Researcher: The target is a restriction endonuclease from Actinomycetes.

Target sequence: MSGTHTVLYDPHGLIEAQLPLDRTPYEALVTAVLAWKDPHLETRDYEQIALQLTGHARAVAAGVQHHAAALPKNDGRGALAEVILREAARRLSAPPEGTARCAQNRARIVRALYTRLDRLTEALPADT

Starting nanobody, numbered sequentially like the target: EVQLVESGGGLVQPGGSLRLSCAASRFTSNIYTAYWVRQAPGKGLEWVSEIKVKTNTIKYPDSVKGRFTISRDNAKNTLYLQMNSLRPEDTAVYYCAAWVSYYTSSGIPLPKLYRGQGTLVTVSS

Structure prediction before any mutation:
């Protein structure tokens, strides 16, 4: 009866938004999903994975937006981030489907957003 | 599954100190990031410290930076929060929390956030 922990399911990133953005727990999920060759999961598992990746993608997108907004207007990283954010929002607007394809597409969105976040938070190289 | 149990809360005067402990049933390689978070009466959760387990990278929000210190003891599977220079606005239920990777029956790593029951800290004159 008395557990001392809560297992949290957060498909919309509502609880995760209360914490600092942490991509570490999702990197393993993204890697595993993108490595699928011939997955044999139930529809419910694909839906769960896609929902978790969607919520995380939105949290990463918020981080990308925050860092991009702090850049000078003439920094090209800001313009590229805006393009990537618009595309991610468009692709995430559809409800997740219970398919491997949908889960992998959501993982690719997360990976693209990670790349943008890394470029925005990098120490400035001389060629920006 | 991971169980997280907080202790060390209590009543303390402003300017005082407390050390909170969070005992994990298993402090495993599957834990990526651990936190202390708090919830003041009538408010949402607020993180007050973060430690990334693999790199030992530590972060604090400005509201507690310089006053609070997170640490861990892997041999005892325990996370600590040292709280110094306590203020009445630090009054809250304090929780430890951790991201853990869980594997489905199909071997898919799903991240899950665990949180303990909390320990009450009251800072009052």
């Amino acid at each position: 009866m008395s557990g001392t922990h809560t297992v949290l399911y957060d498909p919309h990133g509502l609880i995760e938004a209360q914490l600092p953005l942490d991509r570490t727990p999702y990197e393993a999920l993204v890697t595993a999903v993108l490595a699928w060759k011939d997955p044999h999961l139930e529809t419910r598992d694909y839906e769960q994975i896609a929902l978790q990746l969607t919520g995380h993608a939105r949290a990463v997108a918020a981080g990308v937006q925050h860092h991009a907004a702090a850049l000078p207007k003439n920094d090209g990283r800001g313009a590229l981030a805006e393009v990537i954010l618009r595309e991610a929002a468009r692709r995430l607007s559809a409800p997740p489907e219970g398919t491997a394809r949908c889960a992998q597409n959501r993982a690719r969105i997360v990976r693209a957003l990670y790349t943008r976040l890394d470029r925005l938070t990098e120490a400035l190289p001389a060629d920006t | 599954e991971v169980q997280l149990v907080e202790s060390g809360g209590g009543l303390v005067q402003p300017g005082g100190s407390l050390r909170l402990s969070c005992a994990a049933s298993r402090f495993t390689s599957n834990i990526y990031t651990a936190y202390w978070v708090r919830q003041a009466p009538g408010k949402g959760l607020e993180w007050v410290s973060e430690i990334k387990v693999k790199t030992n990278t530590i972060k604090y929000p400005d509201s507690v930076k310089g006053r609070f210190t997170i640490s861990r003891d892997n041999a005892k599977n325990t996370l600590y929060l040292q709280m110094n220079s306590l203020r009445p606005e630090d009054t809250a239920v304090y929780y430890c929390a951790a991201w853990v990777s869980y594997y489905t029956s199909s071997g898919i790593p799903l991240p899950k956030l665990y949180r303990g029951q909390g320990t009450l800290v009251t800072v009052s004159s």

Modeller: Every structure and binding outcome here is computed from models of the complex rather than measured.

Researcher: What happens when the binder takes L110Y and L113E together in CDR3?

Modeller: Predicted affinity falls sharply. Originally, L110 rests against target L29 and I49, and L113 against target I15 and L19. The mutant has no reliable pose. A bulky ring or a charge may suit these hydrophobic patches poorly, but the two effects can't be separated.

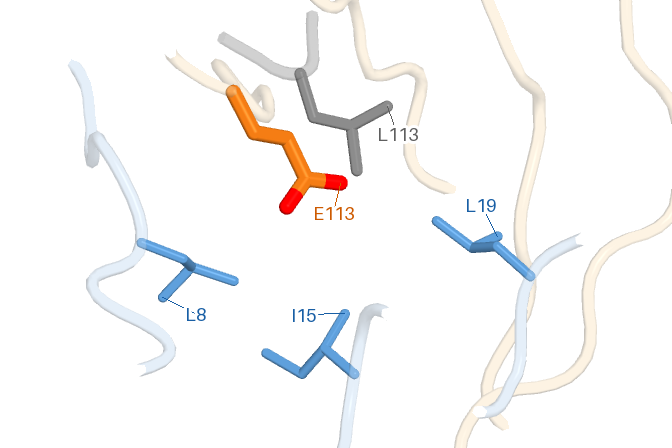
L113E near target L8, I15 and L19, with the old side chain gray, the new one orange and target residues blue. Only one of the repeated predictions is pictured each time, with dashes for its possible hydrogen bonds; the text counts only contacts that most of the models share.

Researcher: What about Y35S in CDR1 with Y114L in CDR3?

Modeller: Predicted affinity is about level, so the starting design stays. Y35 lies against target L19 and P20 and hydrogen-bonds to target D22, whereas serine only grazes L19. Leucine at 114 keeps the contact with target V7, and binder R115 now reaches target L8, perhaps offsetting the losses.

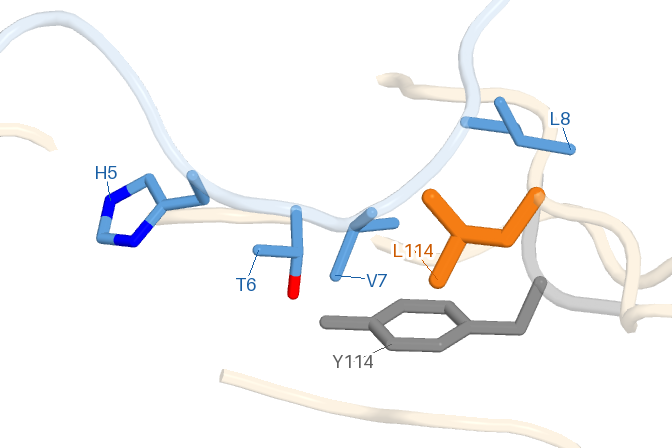
Y114L beside target H5, T6, V7 and L8.

Researcher: And Y35L alone?

Modeller: Again predicted affinity hardly moves, and the mutation isn't kept. Leucine just brushes target P20 and cannot hydrogen-bond to target D22, which suggests that bond is dispensable in this design.

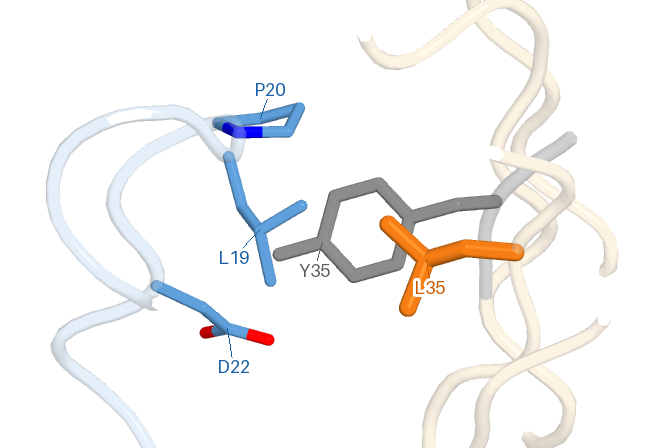
Y35L with target L19, P20 and D22.

Researcher: How does Y32N in CDR1 fare with L113Q?

Modeller: There is a steep fall in predicted affinity. Polar amides replace both the ring that meets target P25 and the leucine that meets target I15 and L19. Lost hydrophobic packing is a plausible cause, though the mutant can't be placed with confidence.

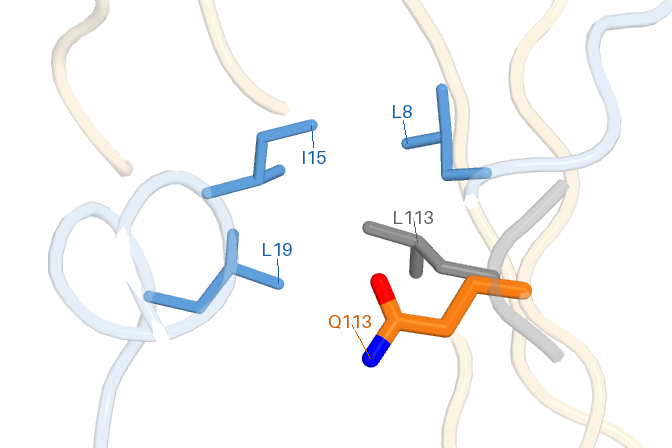
L113Q laid onto the earlier design's pose, near target L8, I15 and L19.

Researcher: What does T104L do in CDR3?

Modeller: Predicted affinity rises. Threonine has no lasting contact, while leucine reaches D45 and I49 on a target helix, and binder L110 gains target Q52. The longer nonpolar side chain probably extends the packing around target I49. This becomes the best design so far.

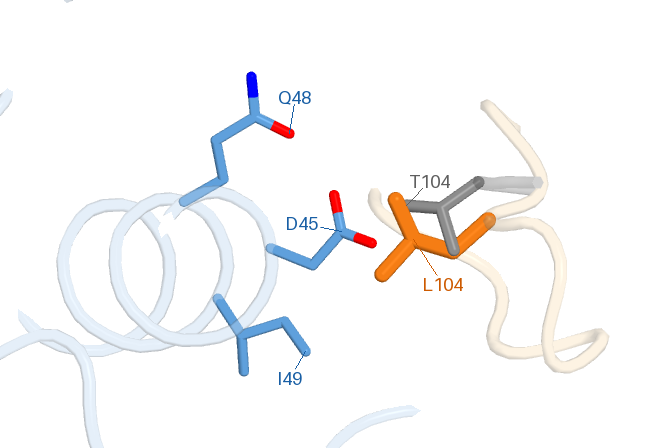
T104L beside target D45, Q48 and I49.

Researcher: On that background, what about Y32L with L113V?

Modeller: The pair lowers predicted affinity. Leucine at 32 still meets target P25. In this background L113 contacts target L8 and L19 and shares a backbone hydrogen bond with L8, while valine only skims target L8, Y9 and I15. That looser fit may be the cost, although neither mutation is isolated.

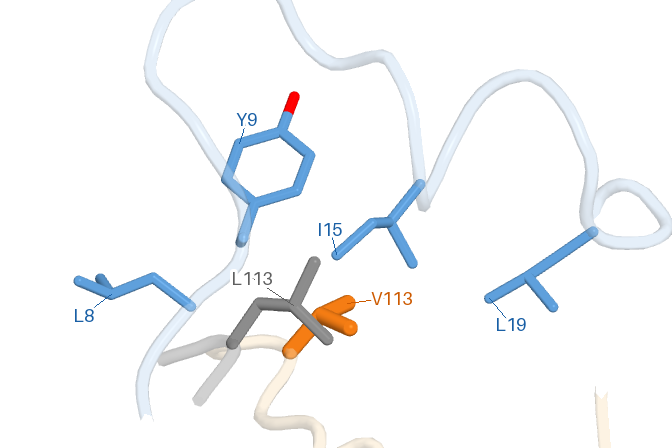
L113V among target L8, Y9, I15 and L19.

Researcher: And T33N in CDR1 with L113Y?

Modeller: Predicted affinity falls here too. Asparagine preserves threonine's hydrogen bond to target D22. Tyrosine keeps the backbone bond and the packing with target L8 and L19, and adds target I15. The contacts don't explain the decline.

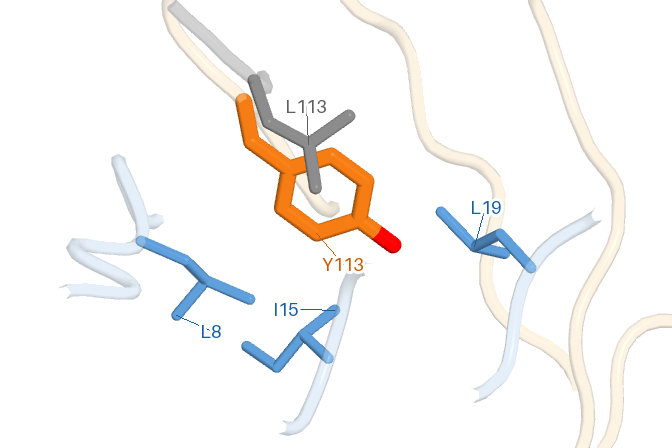
L113Y with target L8, I15 and L19.

Researcher: What comes of N56G in CDR2 with P111Y in CDR3?

Modeller: A rise in predicted affinity, so both join T104L. Position 56 has no stable contact before or after. Tyrosine keeps proline's contact with target P25 and the backbone hydrogen bond to target Q52, but loses target Y26. Binder Y32 replaces T33 in bonding to target D22, and binder W99 trades target Y26 for L19. The benefit may be indirect, and this mutant alone can't assign it.

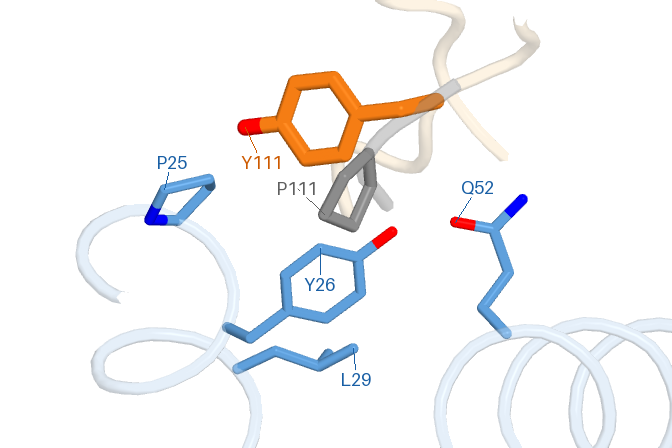
P111Y near target P25, Y26, L29 and Q52.

Researcher: How about L104I with L110N?

Modeller: Predicted affinity drops a long way. Isoleucine retains the contacts with target D45 and I49. L110 nestles against target Q48, I49 and Q52, whereas asparagine leaves I49 and scarcely reaches the glutamines. That points to lost hydrophobic packing at 110, without clearing L104I.

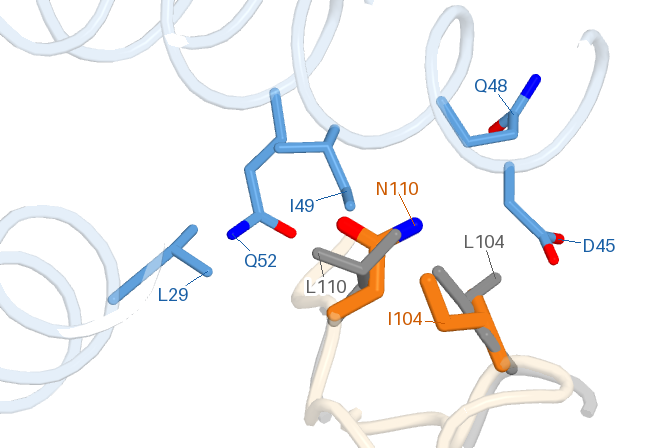
L110N and L104I with target L29, D45, Q48, I49 and Q52.

Researcher: And T33P with L104Q?

Modeller: This mutant also brings a large fall in predicted affinity. Proline gives up threonine's faint contact with target D22, and glutamine keeps target D45 but loses I49. The binder shifts, and its Y32 leaves target D22 and P25. Proline may distort CDR1, glutamine may be too polar for target I49, or both.

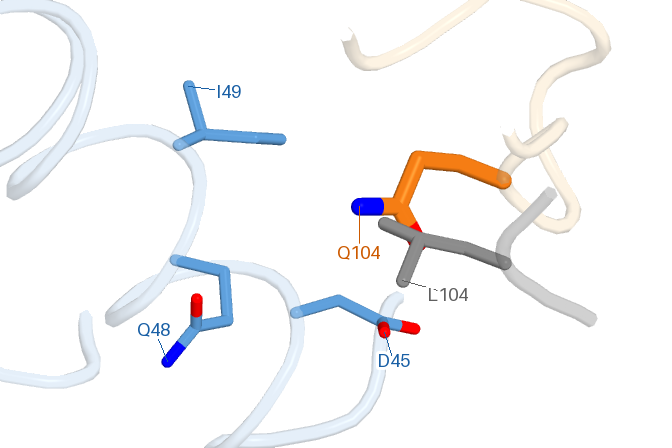
L104Q beside target D45, Q48 and I49.

Researcher: What happens with W99R and L113V, both in CDR3?

Modeller: Predicted affinity rises, and both are carried forward. W99 leans on target E16 and L19. Arginine stays against E16, forms a salt bridge with it and hydrogen-bonds to target Y26. Valine loses leucine's packing and backbone bond with target L8 but sits against target I15, E16 and L19. Charge pairing is a likely contributor, though the mutations arrive together.

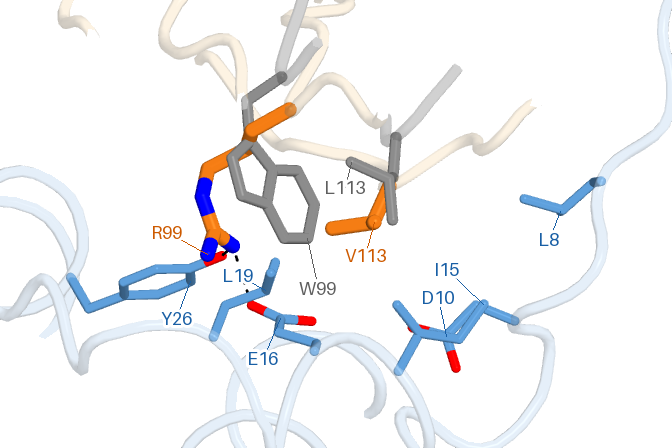
W99R and L113V with target L8, D10, I15, E16, L19 and Y26.

Researcher: What does L110Y do by itself?

Modeller: It lowers predicted affinity. Leucine touches target L29, Q48, I49 and Q52, while tyrosine keeps only the glutamines. Binder S105 also loses its hydrogen bond to target D45. The larger ring seems unable to settle on the hydrophobic part of this patch.

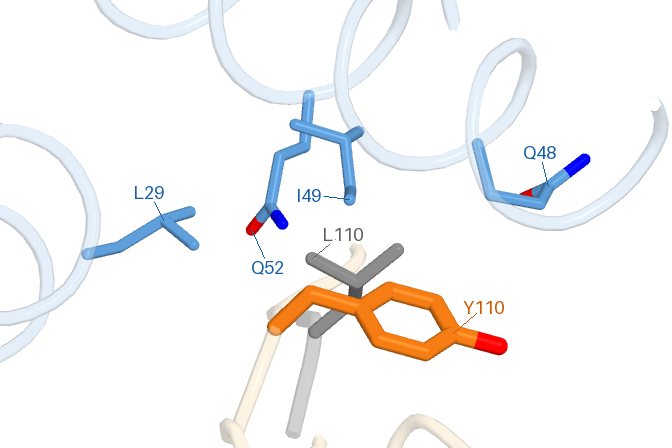
L110Y among target L29, Q48, I49 and Q52.

Researcher: And Y35I?

Modeller: Predicted affinity falls steeply. Tyrosine covers target L19 and P20, isoleucine only L19, and binder R99 and V113 both stop packing against target E16. Since serine and leucine are tolerated in the starting design, either the ring matters more in this background or isoleucine's branching near the backbone fits badly.

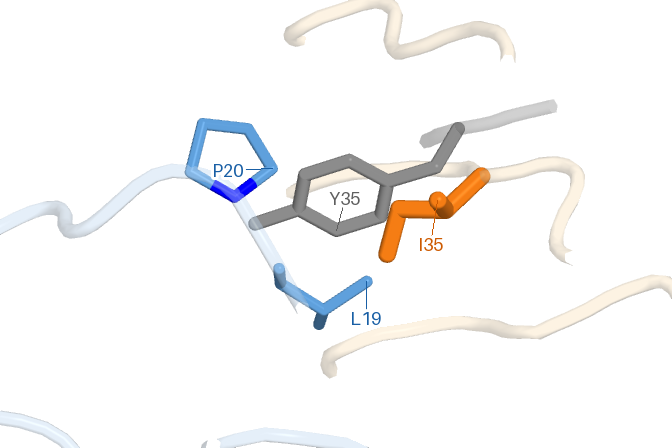
Y35I beside target L19 and P20.

Researcher: What about Y114F?

Modeller: Predicted affinity is essentially unchanged, so tyrosine stays. The ring exchanges target L8 for V7 and Y9, and the hydroxyl appears to add little.

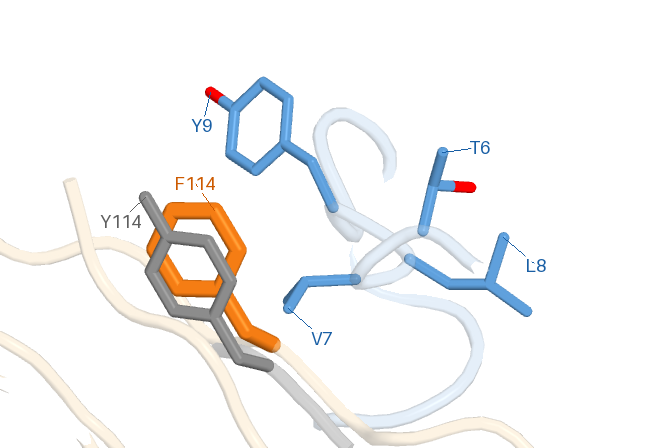
Y114F along target T6, V7, L8 and Y9.

Researcher: What if Y111P restores the original proline?

Modeller: Predicted affinity falls. Both residues contact target P25 and Y26, but the backbone hydrogen bond moves from target Q52 to Y26, and binder R99 loses its own bond to that tyrosine. With G56 still present, this isolates a benefit from Y111, perhaps in positioning CDR3.

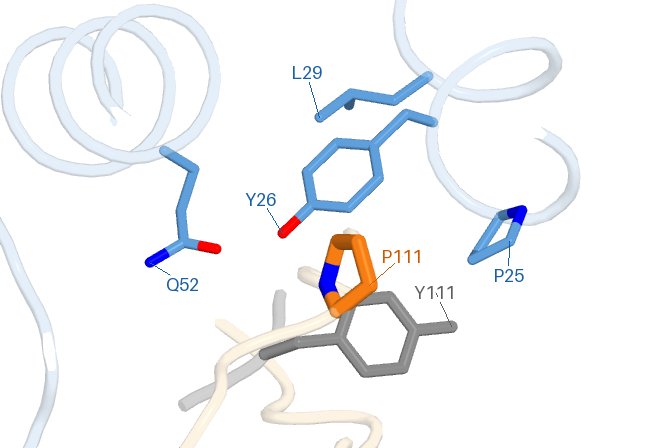
Y111P near target P25, Y26, L29 and Q52.

Researcher: How does V113Q fare?

Modeller: The fall in predicted affinity is large. Glutamine abandons valine's place on target I15, E16 and L19 for target D10. Binder R99 also loses its packing on target E16 and its bond to target Y26. A polar side chain probably suits this largely hydrophobic site poorly, consistent with the mutants containing L113E and L113Q.

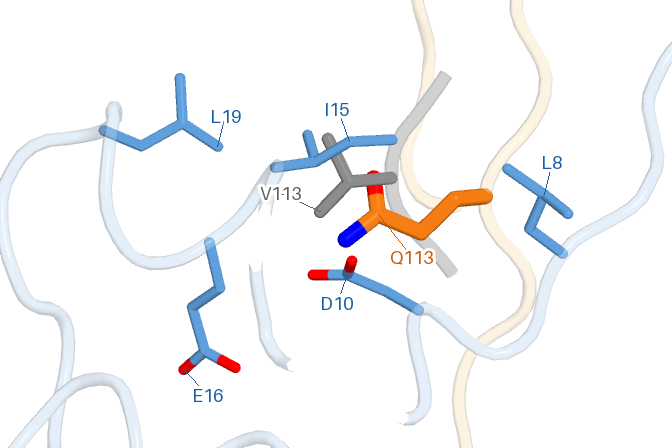
V113Q with target L8, D10, I15, E16 and L19.

Researcher: And Y35I combined with E50M in CDR2?

Modeller: Predicted affinity ends up far below that of the best design so far. E50 touches target P20 and lies near the like-charged target D22. Methionine removes that charge but makes no steady contact, isoleucine again loses target P20, and the binder moves. Y35I is already costly alone, so the effect of E50M is unclear.

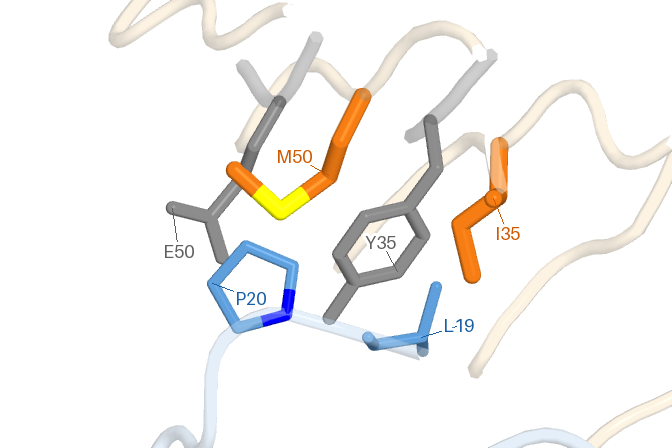
Y35I and E50M near target L19 and P20.

Researcher: What about Y32F with K52N in CDR2?

Modeller: Together they reduce predicted affinity. Phenylalanine keeps target P25 and adds T24, but asparagine loses the salt bridge from K52 to target D22. The missing charge pair is the likelier cause, though it isn't isolated.

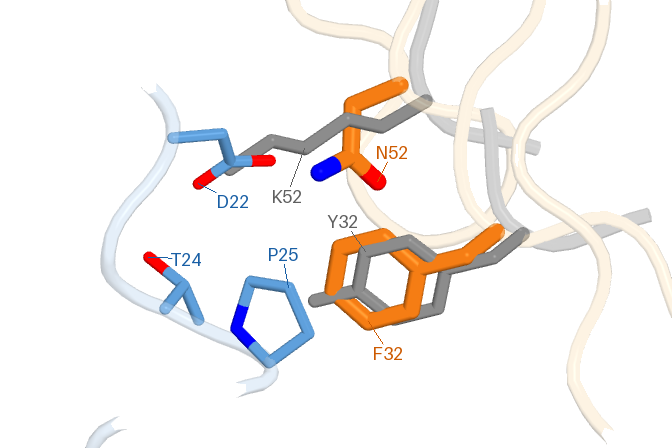
Y32F and K52N beside target D22, T24 and P25.

Researcher: Which design is best overall?

Modeller: The one carrying N56G, W99R, T104L, P111Y and L113V. Its predicted affinity is far above the starting design's, with moderate confidence in the modelled interface.

Final sequence: EVQLVESGGGLVQPGGSLRLSCAASRFTSNIYTAYWVRQAPGKGLEWVSEIKVKTGTIKYPDSVKGRFTISRDNAKNTLYLQMNSLRPEDTAVYYCAARVSYYLSSGIPLYKVYRGQGTLVTVSS

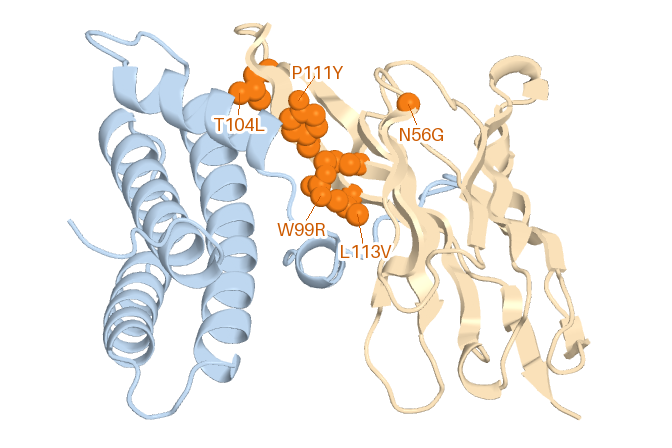
The whole final complex, with the target pale blue, the binder pale orange and side chains that differ from the start as orange spheres.

Researcher: So what does this target want from a binder?

Modeller: The predictions favor hydrophobic CDR3 contacts on the target's helices: leucines at binder 104 and 110 around target I49, and a compact nonpolar residue at 113 against target I15 and L19, with valine favored only in the company of R99. They also prefer tyrosine to proline at 111, over target P25 and Y26. Positive charges facing the target's acids look useful, R99 for target E16 and K52 for target D22, though that evidence comes from paired mutations.

In the final background they favor keeping binder Y35 over target L19 and P20, while 114 tolerates other hydrophobic residues. They argue against glutamine at 113, tyrosine at 110 and isoleucine at 35 and, less directly, against glutamate at 113 or polar amides at 104 and 110.